Biochemist: The starting design is an antibody Fv against a heavy-metal-associated domain-containing protein from Armatimonadota.

Target: MATETVAFVAPDIHCDGCATSIRRSLGKMAGVQAVDVHVGDRTVTVSFDPGVISPASLRERLEQAGFPAE

Starting design: VH: EVKLVESGGGLVKPGGSLKLSCTASGISFSDRSMSWVRQIPEKRLEWVASINPDGGIYYPDSVKGRFTISRDNVRNILYLQMSSLRSEDTALYYCARLFTTAYWGQGTLVTVSS VL: DIVMTQAAFSNPVTLGTSASISCRSTKSVVDDGGITFLYWYLQKPGQSPQLLIYQASMRASGVPDRFSSSGSGTDFTLRISRVEAEDVGVYYCAQGLNYRWTFGGGTKLEIK

Folding the sequences together gives this model.
């Protein structure tokens, strides 16, 4: 099992409700191992299995959840 | 500025083929899903194809087996290969990015007529 | 596929008053991660569609706060307060659950 980490800056993150929504949305994806949301600097950090899922798919999911990344 | 420009539309006879292109600029094309949506003038919009960054490809039953979506991530071009065209495929075809940050081109007209 | 249903015409409205546009789906448009894949588009005369609302209730960037949307499950409403002349056009609801998009037939907003 491999693990990689990617970080996204999503300017529309403003509150703890945003963080909860993001954790739920990304956390359900196959291959996602951990989701960490830092509201203060509007950053989402995702640990994932690169054999299962890609950063592009994570970015797409983040946009679907309402938080497009830079 | 995001810009999507379609080309390749025209008049074709039933049973014929046509390949549409969409050139994208101002967007990180390779990590975005892209779609084709068509519209008969002043009528409903109908989604016809999508391609995801991870290579997933989706079609409605109305075009499955006749249309093929593809992309060139180096040149930022989205394609739609249409075959076995029917009169009901006559429409303005839009290149589109859907979901939250949506962008649409101006469309390219495909007319299927005897 | 999920069918999206809209009336073809809204009741004509007087400028400065409110309008409501309804949309119904044959199945829920919420996925197992809690995302509601319900979108509203406006197509002004001679233009391509433009996004107004995503996730049933969130305004797209640059959309005035006089546009709002509510609903859940299968029944959704777009509301436009203080209708302006530039709001004329056709309003489409759309769903994108499981990457399979379907659009409503569109509702034309008319000004008295």
């Amino acid at each position: 099992m491999a693990t990689e980490t990617v970080a996204f800056v999503a300017p529309d993150i403003h509150c703890d409700g945003c963080a909860t929504s993001i954790r739920r949305s990304l956390g359900k994806m196959a291959g996602v191992q951990a989701v960490d949301v830092h509201v203060g600097d509007r950053t989402v950090t995702v640990s994932f299995d690169p054999g299962v899922i890609s950063p592009a798919s994570l970015r797409e999911r983040l946009e679907q959840a309402g938080f497009p990344a830079e | 500025e995001v810009k999507l420009v379609e080309s390749g539309g025209g008049l074709v006879k039933p049973g014929g083929s046509l390949k549409l292109s969409c050139t994208a600029s101002g967007i990180s094309f390779s990590d975005r899903s892209m779609s084709w949506v068509r519209q008969i003038p002043e009528k409903r919009l109908e989604w016809v194809a999508s391609i995801n960054p991870d290579g997933g490809i989706y079609y409605p039953d109305s075009v499955k087996g006749r249309f093929t979506i593809s992309r060139d991530n180096v040149r930022n071009i989205l394609y739609l290969q249409m075959s076995s065209l029917r009169s009901e495929d006559t429409a303005l075809y839009y290149c589109a990015r859907l979901f939250t940050t949506a962008y649409w081109g101006q469309g390219t007209l495909v007319t299927v007529s005897s | 596929d999920i069918v999206m249903t809209q009336a073809a015409f809204s009741n004509p409205v007087t400028l400065g008053t409110s309008a409501s546009i309804s949309c119904r789906s044959t199945k829920s448009v919420v996925d197992d991660g809690g995302i509601t894949f319900l979108y509203w588009y406006l197509q002004k005369p001679g233009q391509s569609p433009q996004l107004l609302i995503y996730q049933a209730s969130m305004r797209a960037s640059g959309v005035p706060d006089r546009f709002s949307s509510s609903g859940s499950g299968t029944d959704f409403t777009l509301r436009i307060s203080r209708v302006e002349a530039e709001d004329v056009g056709v309003y489409y609801c759309a769903q994108g659950l499981n990457y399979r998009w379907t659009f409503g037939g569109g509702t034309k907003l008319e000004i008295k």

How does it sit?

Structural biologist: Mainly against one target helix. Numbering each chain sequentially, heavy Arg97 forms salt bridges with target Glu60 and Glu63, heavy Phe99 and light Phe37 rest against target Gln64, and light Asp31 pairs with target Arg61. All structures and binding effects here are computed, not measured.

Biochemist: What happens with tyrosine in place of heavy Arg97, histidine in place of heavy Phe99, valine in place of light Ile35 and asparagine in place of light Tyr99?

Structural biologist: That candidate is expected to be a far weaker binder. It cannot be placed reliably; losing the arginine's salt bridges is one plausible cause.

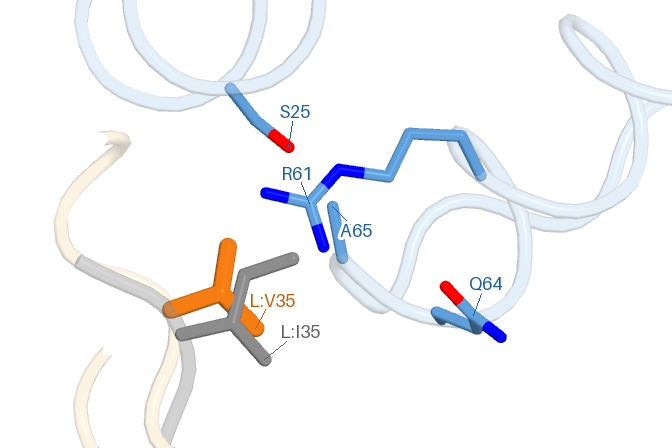
Valine in place of light Ile35 near target Ser25 and Ala65, with the old side chain gray, the new orange and target residues blue. The close-ups each come from a single predicted structure, whose polar contacts are dashed; the text goes by what most predictions agree on, which may be fewer bonds.

Biochemist: And isoleucine in place of heavy Thr100, with phenylalanine in place of light Tyr99?

Structural biologist: A weaker binder is expected. Isoleucine touches target Glu63 and Gly66 but lacks the hydroxyl that bonded to Glu63's backbone, which may matter. Either light-chain ring only grazes target Gln64.

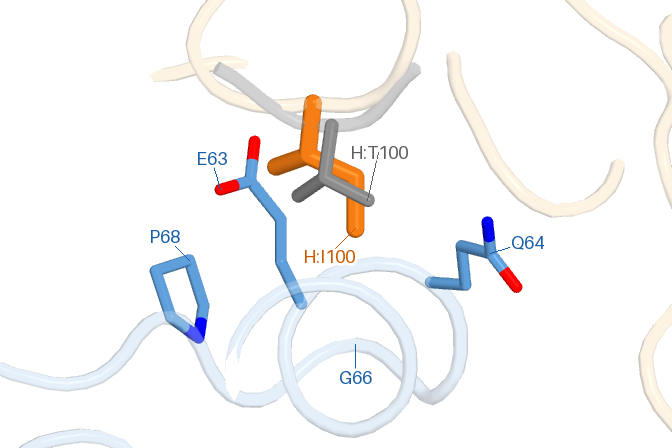
Isoleucine in place of heavy Thr100, near target Glu63 and Gly66.

Biochemist: Lysine in place of light Gly33 and leucine in place of light Ile35?

Structural biologist: This is expected to be a weaker binder, with an uncertain position. The isoleucine nestled against target Ser25, Arg61, Gln64 and Ala65. Different branching may fit poorly, or target Arg24 and Lys28 may repel the lysine.

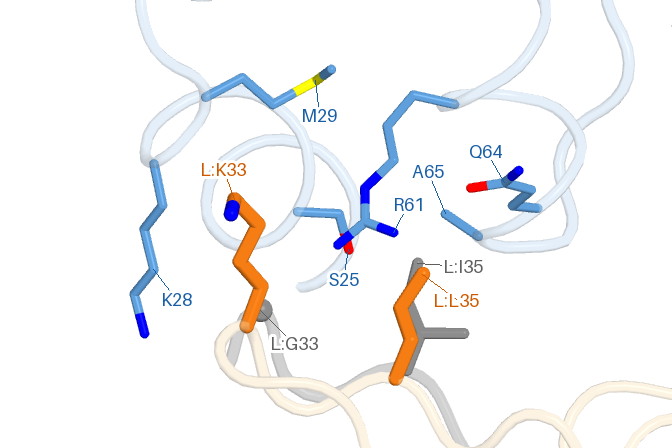
Lysine and leucine in place of light Gly33 and Ile35, near target Ser25 and Lys28.

Biochemist: What about threonine in place of heavy Asp54, and serine in place of each of heavy Arg97, light Asp31 and light Gly33?

Structural biologist: Expect a much weaker binder. No dependable structure emerges, but the charges that paired with target Glu60, Glu63 and Arg61 are gone, a likely cost.

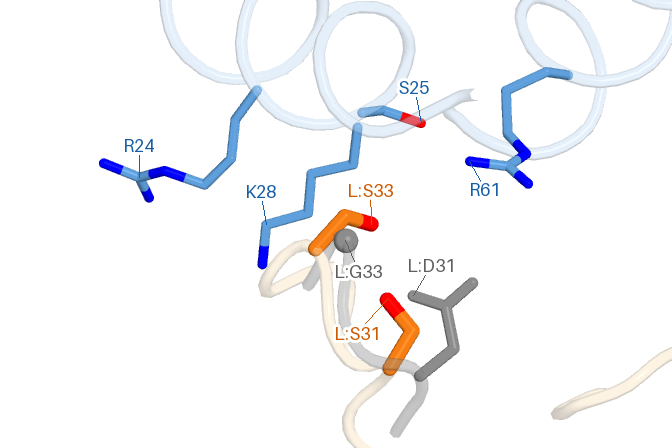
Serines in place of light Asp31 and Gly33, near target Lys28 and Arg61.

Biochemist: Asparagine in place of heavy Gly56 and tyrosine in place of heavy Phe99?

Structural biologist: This candidate is expected to be a stronger binder and becomes the best design so far. Tyrosine keeps the ring against target Gln64, while the asparagine makes no lasting contact, so the contacts don't explain the gain.

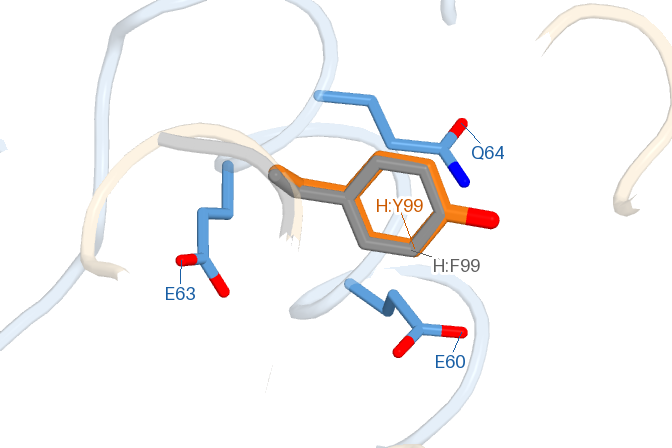
Tyrosine in place of heavy Phe99, near target Gln64.

Biochemist: From there, tyrosine in place of heavy Asp31, lysine in place of heavy Ser33, tryptophan in place of light Gly34 and glutamate in place of light Ile35?

Structural biologist: A far weaker binder is expected, and its placement is unclear. The serine's side-chain hydrogen bond to target Glu60 is removed, and added bulk or a charge beside target Ala65 could disrupt packing.

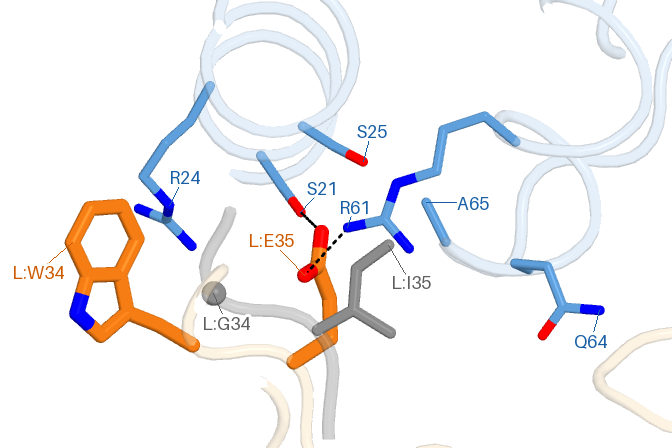
Tryptophan and glutamate in place of light Gly34 and Ile35, near target Arg24 and Ala65.

Biochemist: Serine in place of heavy Asn52 and isoleucine in place of heavy Asp54?

Structural biologist: The pair is expected to give a weaker binder. Aspartate hydrogen-bonded to target Ser54 and Ser57, whereas isoleucine merely brushes them, suggesting those hydroxyls prefer a polar partner. The new serine scarcely reaches target Glu60.

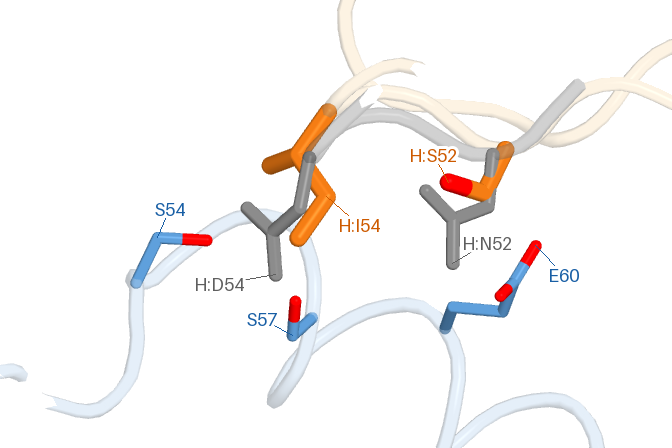
Serine and isoleucine in place of heavy Asn52 and Asp54, near target Ser54, Ser57 and Glu60.

Biochemist: How about tyrosine in place of light Phe37 and leucine in place of light Arg59?

Structural biologist: Expect a stronger binder; both substitutions carry forward. Where phenylalanine leaned on target Gln64, tyrosine hydrogen-bonds to target Arg61, which loses its salt bridge with light Asp31. Heavy Ser33 gains a bond to target Gln64. The new hydroxyl may help, though the leucine, despite lacking stable contacts, could contribute.

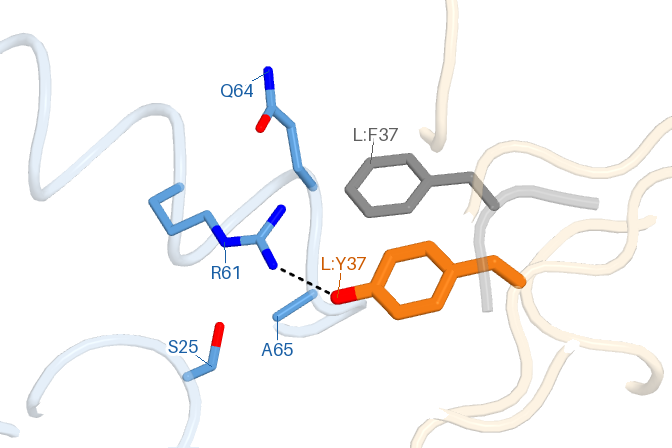
Tyrosine in place of light Phe37, near target Arg61 and Gln64.

Biochemist: Valine in place of heavy Tyr99 and alanine in place of light Gly33?

Structural biologist: That is expected to be a weaker binder than the best design so far. Valine contacts target Glu63 instead of Gln64, and heavy Thr100 loses its bond to the target backbone. Alanine's added packing against target Arg24 and Ser25 apparently doesn't compensate.

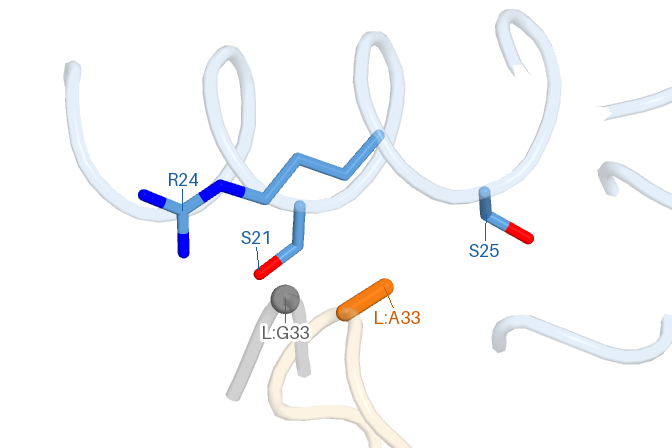
Alanine in place of light Gly33, near target Ser21, Arg24 and Ser25.

Biochemist: Arginine in place of heavy Asp54 and aspartate in place of light Tyr37?

Structural biologist: The expectation is a much weaker binder, without a trustworthy pose. Arginine may be too long for the bonds to target Ser54 and Ser57, and aspartate too short to reach target Arg61.

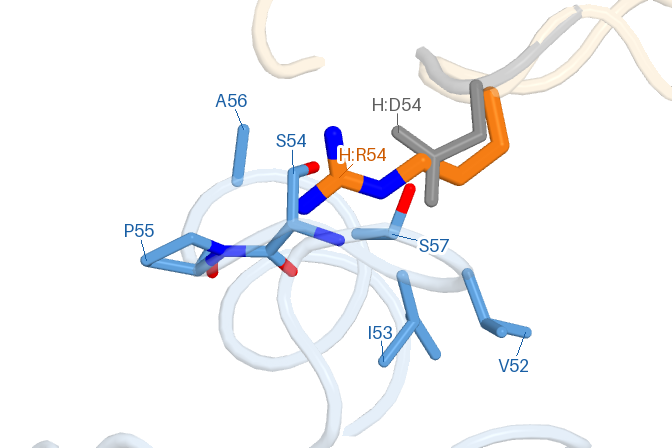
Arginine in place of heavy Asp54, overlaid on the earlier pose near target Ser54 and Ser57.

Biochemist: Take tyrosine in place of heavy Arg97 and, in the light chain, methionine in place of Ile35, serine in place of Tyr54 and aspartate in place of Tyr99.

Structural biologist: It is expected to be a far weaker binder. Its arrangement is unresolved, but it gives up side chains that held target Glu60, Glu63 and Arg61, probably loosening both chains' grip.

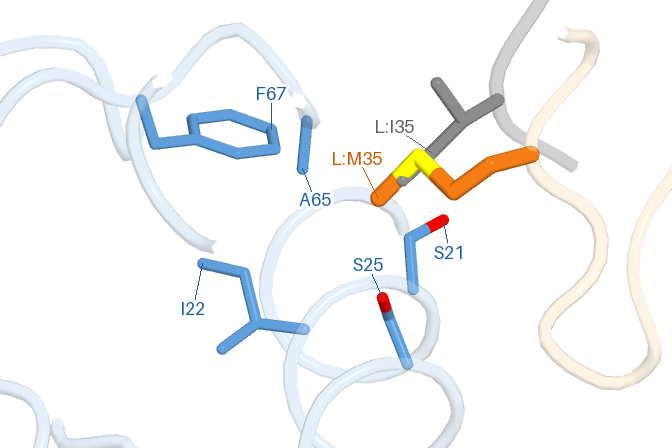
Methionine in place of light Ile35, near target Ser21 and Ala65.

Biochemist: Threonine in place of heavy Tyr99 and, in the light chain, tyrosine in place of Asp32, glutamate in place of Gly33 and aspartate in place of Tyr99?

Structural biologist: Again, expect a far weaker binder with no settled position. Light Asp32 had paired with target Lys28, and the two rings lay against target Gln64 and Arg61; any of these losses could matter.

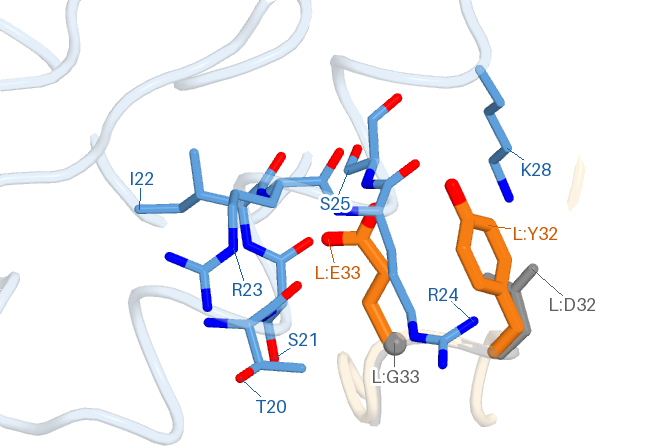
Tyrosine and glutamate in place of light Asp32 and Gly33, overlaid on the earlier pose near target Ser21 and Lys28.

Biochemist: In the heavy chain, serine in place of Asp31, asparagine in place of Arg97 and phenylalanine in place of Tyr99, plus alanine in place of light Gly34?

Structural biologist: A much weaker binder is expected. Neutral asparagine hardly reaches target Glu63, and the antibody shifts, moving heavy Ser33's backbone bond from target Glu60 to Glu63. That fits a role for the arginine as an anchor.

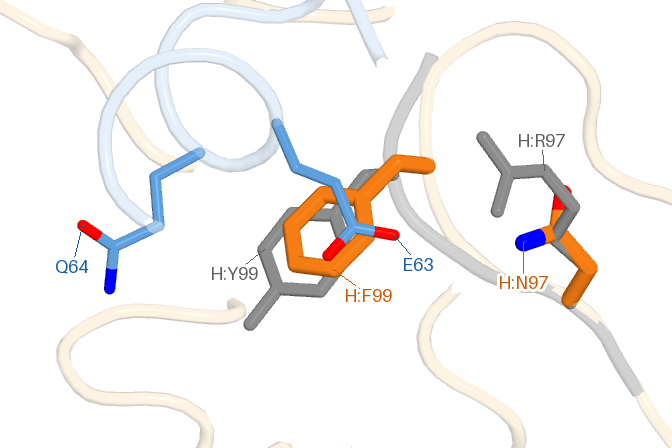
Asparagine and phenylalanine in place of heavy Arg97 and Tyr99 near target Glu63 and Gln64, with the old binder overlaid on the new pose.

Biochemist: Histidine in place of heavy Arg32, phenylalanine in place of heavy Tyr99, arginine in place of light Gly33 and serine in place of light Tyr99?

Structural biologist: This one is expected to be a far weaker binder, of doubtful orientation. Possible causes include losing heavy Arg32's salt bridge to target Glu60 and light Tyr99's hydrogen bond to target Arg61.

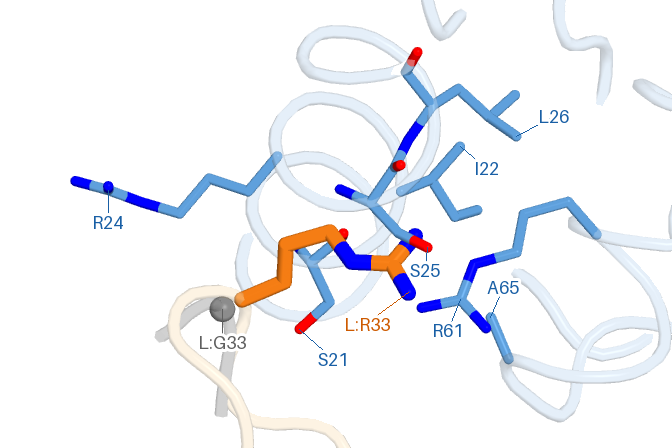
Arginine in place of light Gly33, overlaid on the earlier pose near target Ser21 and Arg24.

Biochemist: Tyrosine in place of heavy Arg32, glutamate in place of heavy Arg97, serine in place of light Gly33 and phenylalanine in place of light Tyr99?

Structural biologist: Expect a much weaker binder here too. The geometry is uncertain, but both arginines serving target Glu60 disappear, and the incoming glutamate would probably repel that acidic patch.

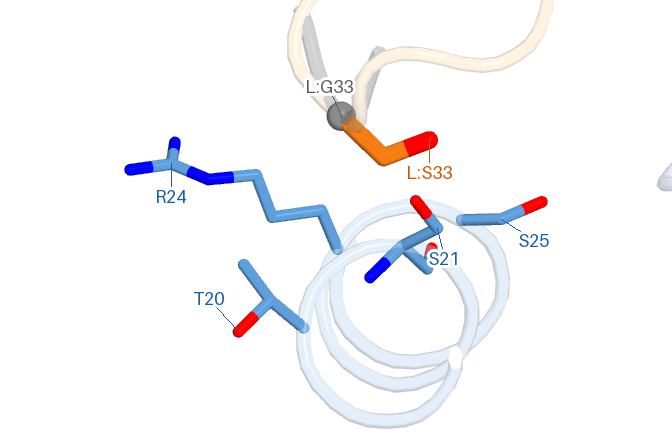
Serine in place of light Gly33, overlaid on the earlier pose near target Ser21 and Ser25.

Biochemist: Threonine in place of heavy Ser28, leucine in place of heavy Ser33, glutamate in place of light Val30 and isoleucine in place of light Met58?

Structural biologist: Together they are expected to give a stronger binder, and all are kept. Only the leucine consistently touches the target, retaining the backbone bond and packing at Glu60 while dropping serine's bond to Gln64. Heavy Arg32 now also presses against target Glu60, and heavy Thr100 against target Gln64. The fit may be snugger, but no single substitution can be credited.

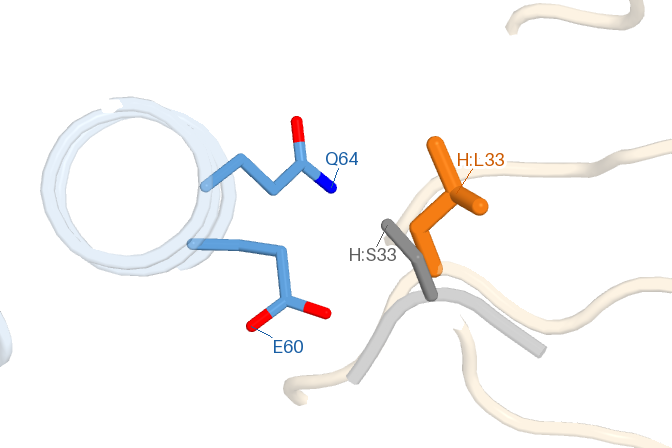
Leucine in place of heavy Ser33, near target Glu60 and Gln64.

Biochemist: Serine in place of heavy Asp31, tyrosine in place of heavy Pro53, aspartate in place of light Gly33 and phenylalanine in place of light Tyr99?

Structural biologist: That candidate is expected to be a far weaker binder. The heavy substitutions give up packing against target Ala56, and the light ones lose hydrogen bonds to target Ser21 and Arg61. A new salt bridge between light Asp31 and target Lys28 seems insufficient to offset this.

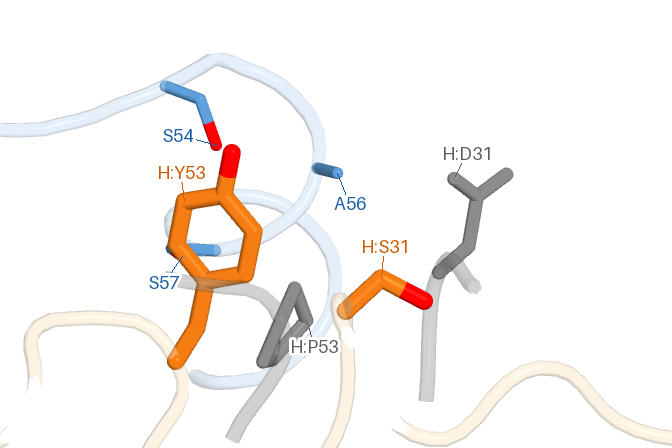
Serine and tyrosine in place of heavy Asp31 and Pro53, near target Ala56 and Ser57.

Biochemist: Which design comes out best overall?

Structural biologist: The one carrying heavy Thr28, Leu33, Asn56 and Tyr99 with light Glu30, Tyr37, Ile58 and Leu59. It is expected to be a far stronger binder than the start, and its interface is confidently modelled.

Final design: VH: EVKLVESGGGLVKPGGSLKLSCTASGITFSDRLMSWVRQIPEKRLEWVASINPDGNIYYPDSVKGRFTISRDNVRNILYLQMSSLRSEDTALYYCARLYTTAYWGQGTLVTVSS VL: DIVMTQAAFSNPVTLGTSASISCRSTKSVEDDGGITYLYWYLQKPGQSPQLLIYQASILASGVPDRFSSSGSGTDFTLRISRVEAEDVGVYYCAQGLNYRWTFGGGTKLEIK

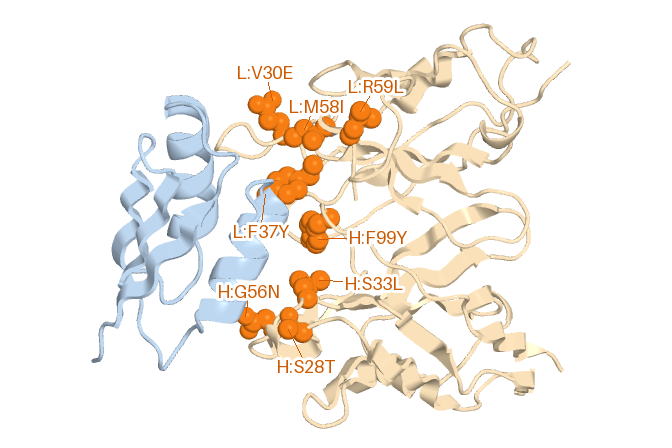
The final complex, with the target pale blue, the binder pale orange and side chains differing from the start as orange spheres.

Biochemist: So what does this target want?

Structural biologist: The predictions favor arginines at heavy 32 and 97 facing the acidic patch of target Glu60 and Glu63, with heavy Leu33 alongside. They favor heavy Tyr99 against target Gln64, and hydrogen-bonding side chains around it: heavy Thr100 and Thr101 for target Glu63, light Tyr37 and Tyr99 for target Arg61, and heavy Asp54 for target Ser54 and Ser57. Light Asp32 supplies a negative charge for target Lys28, while tiny light Gly33 and hydrophobic light Ile35 fit against target Ser21.

They disfavor removing or reversing heavy Arg97's charge, replacing heavy Asp54 or light Ile35, shrinking the contacting rings, and adding a side chain at light Gly33. Since every candidate combines substitutions, each preference remains an inference.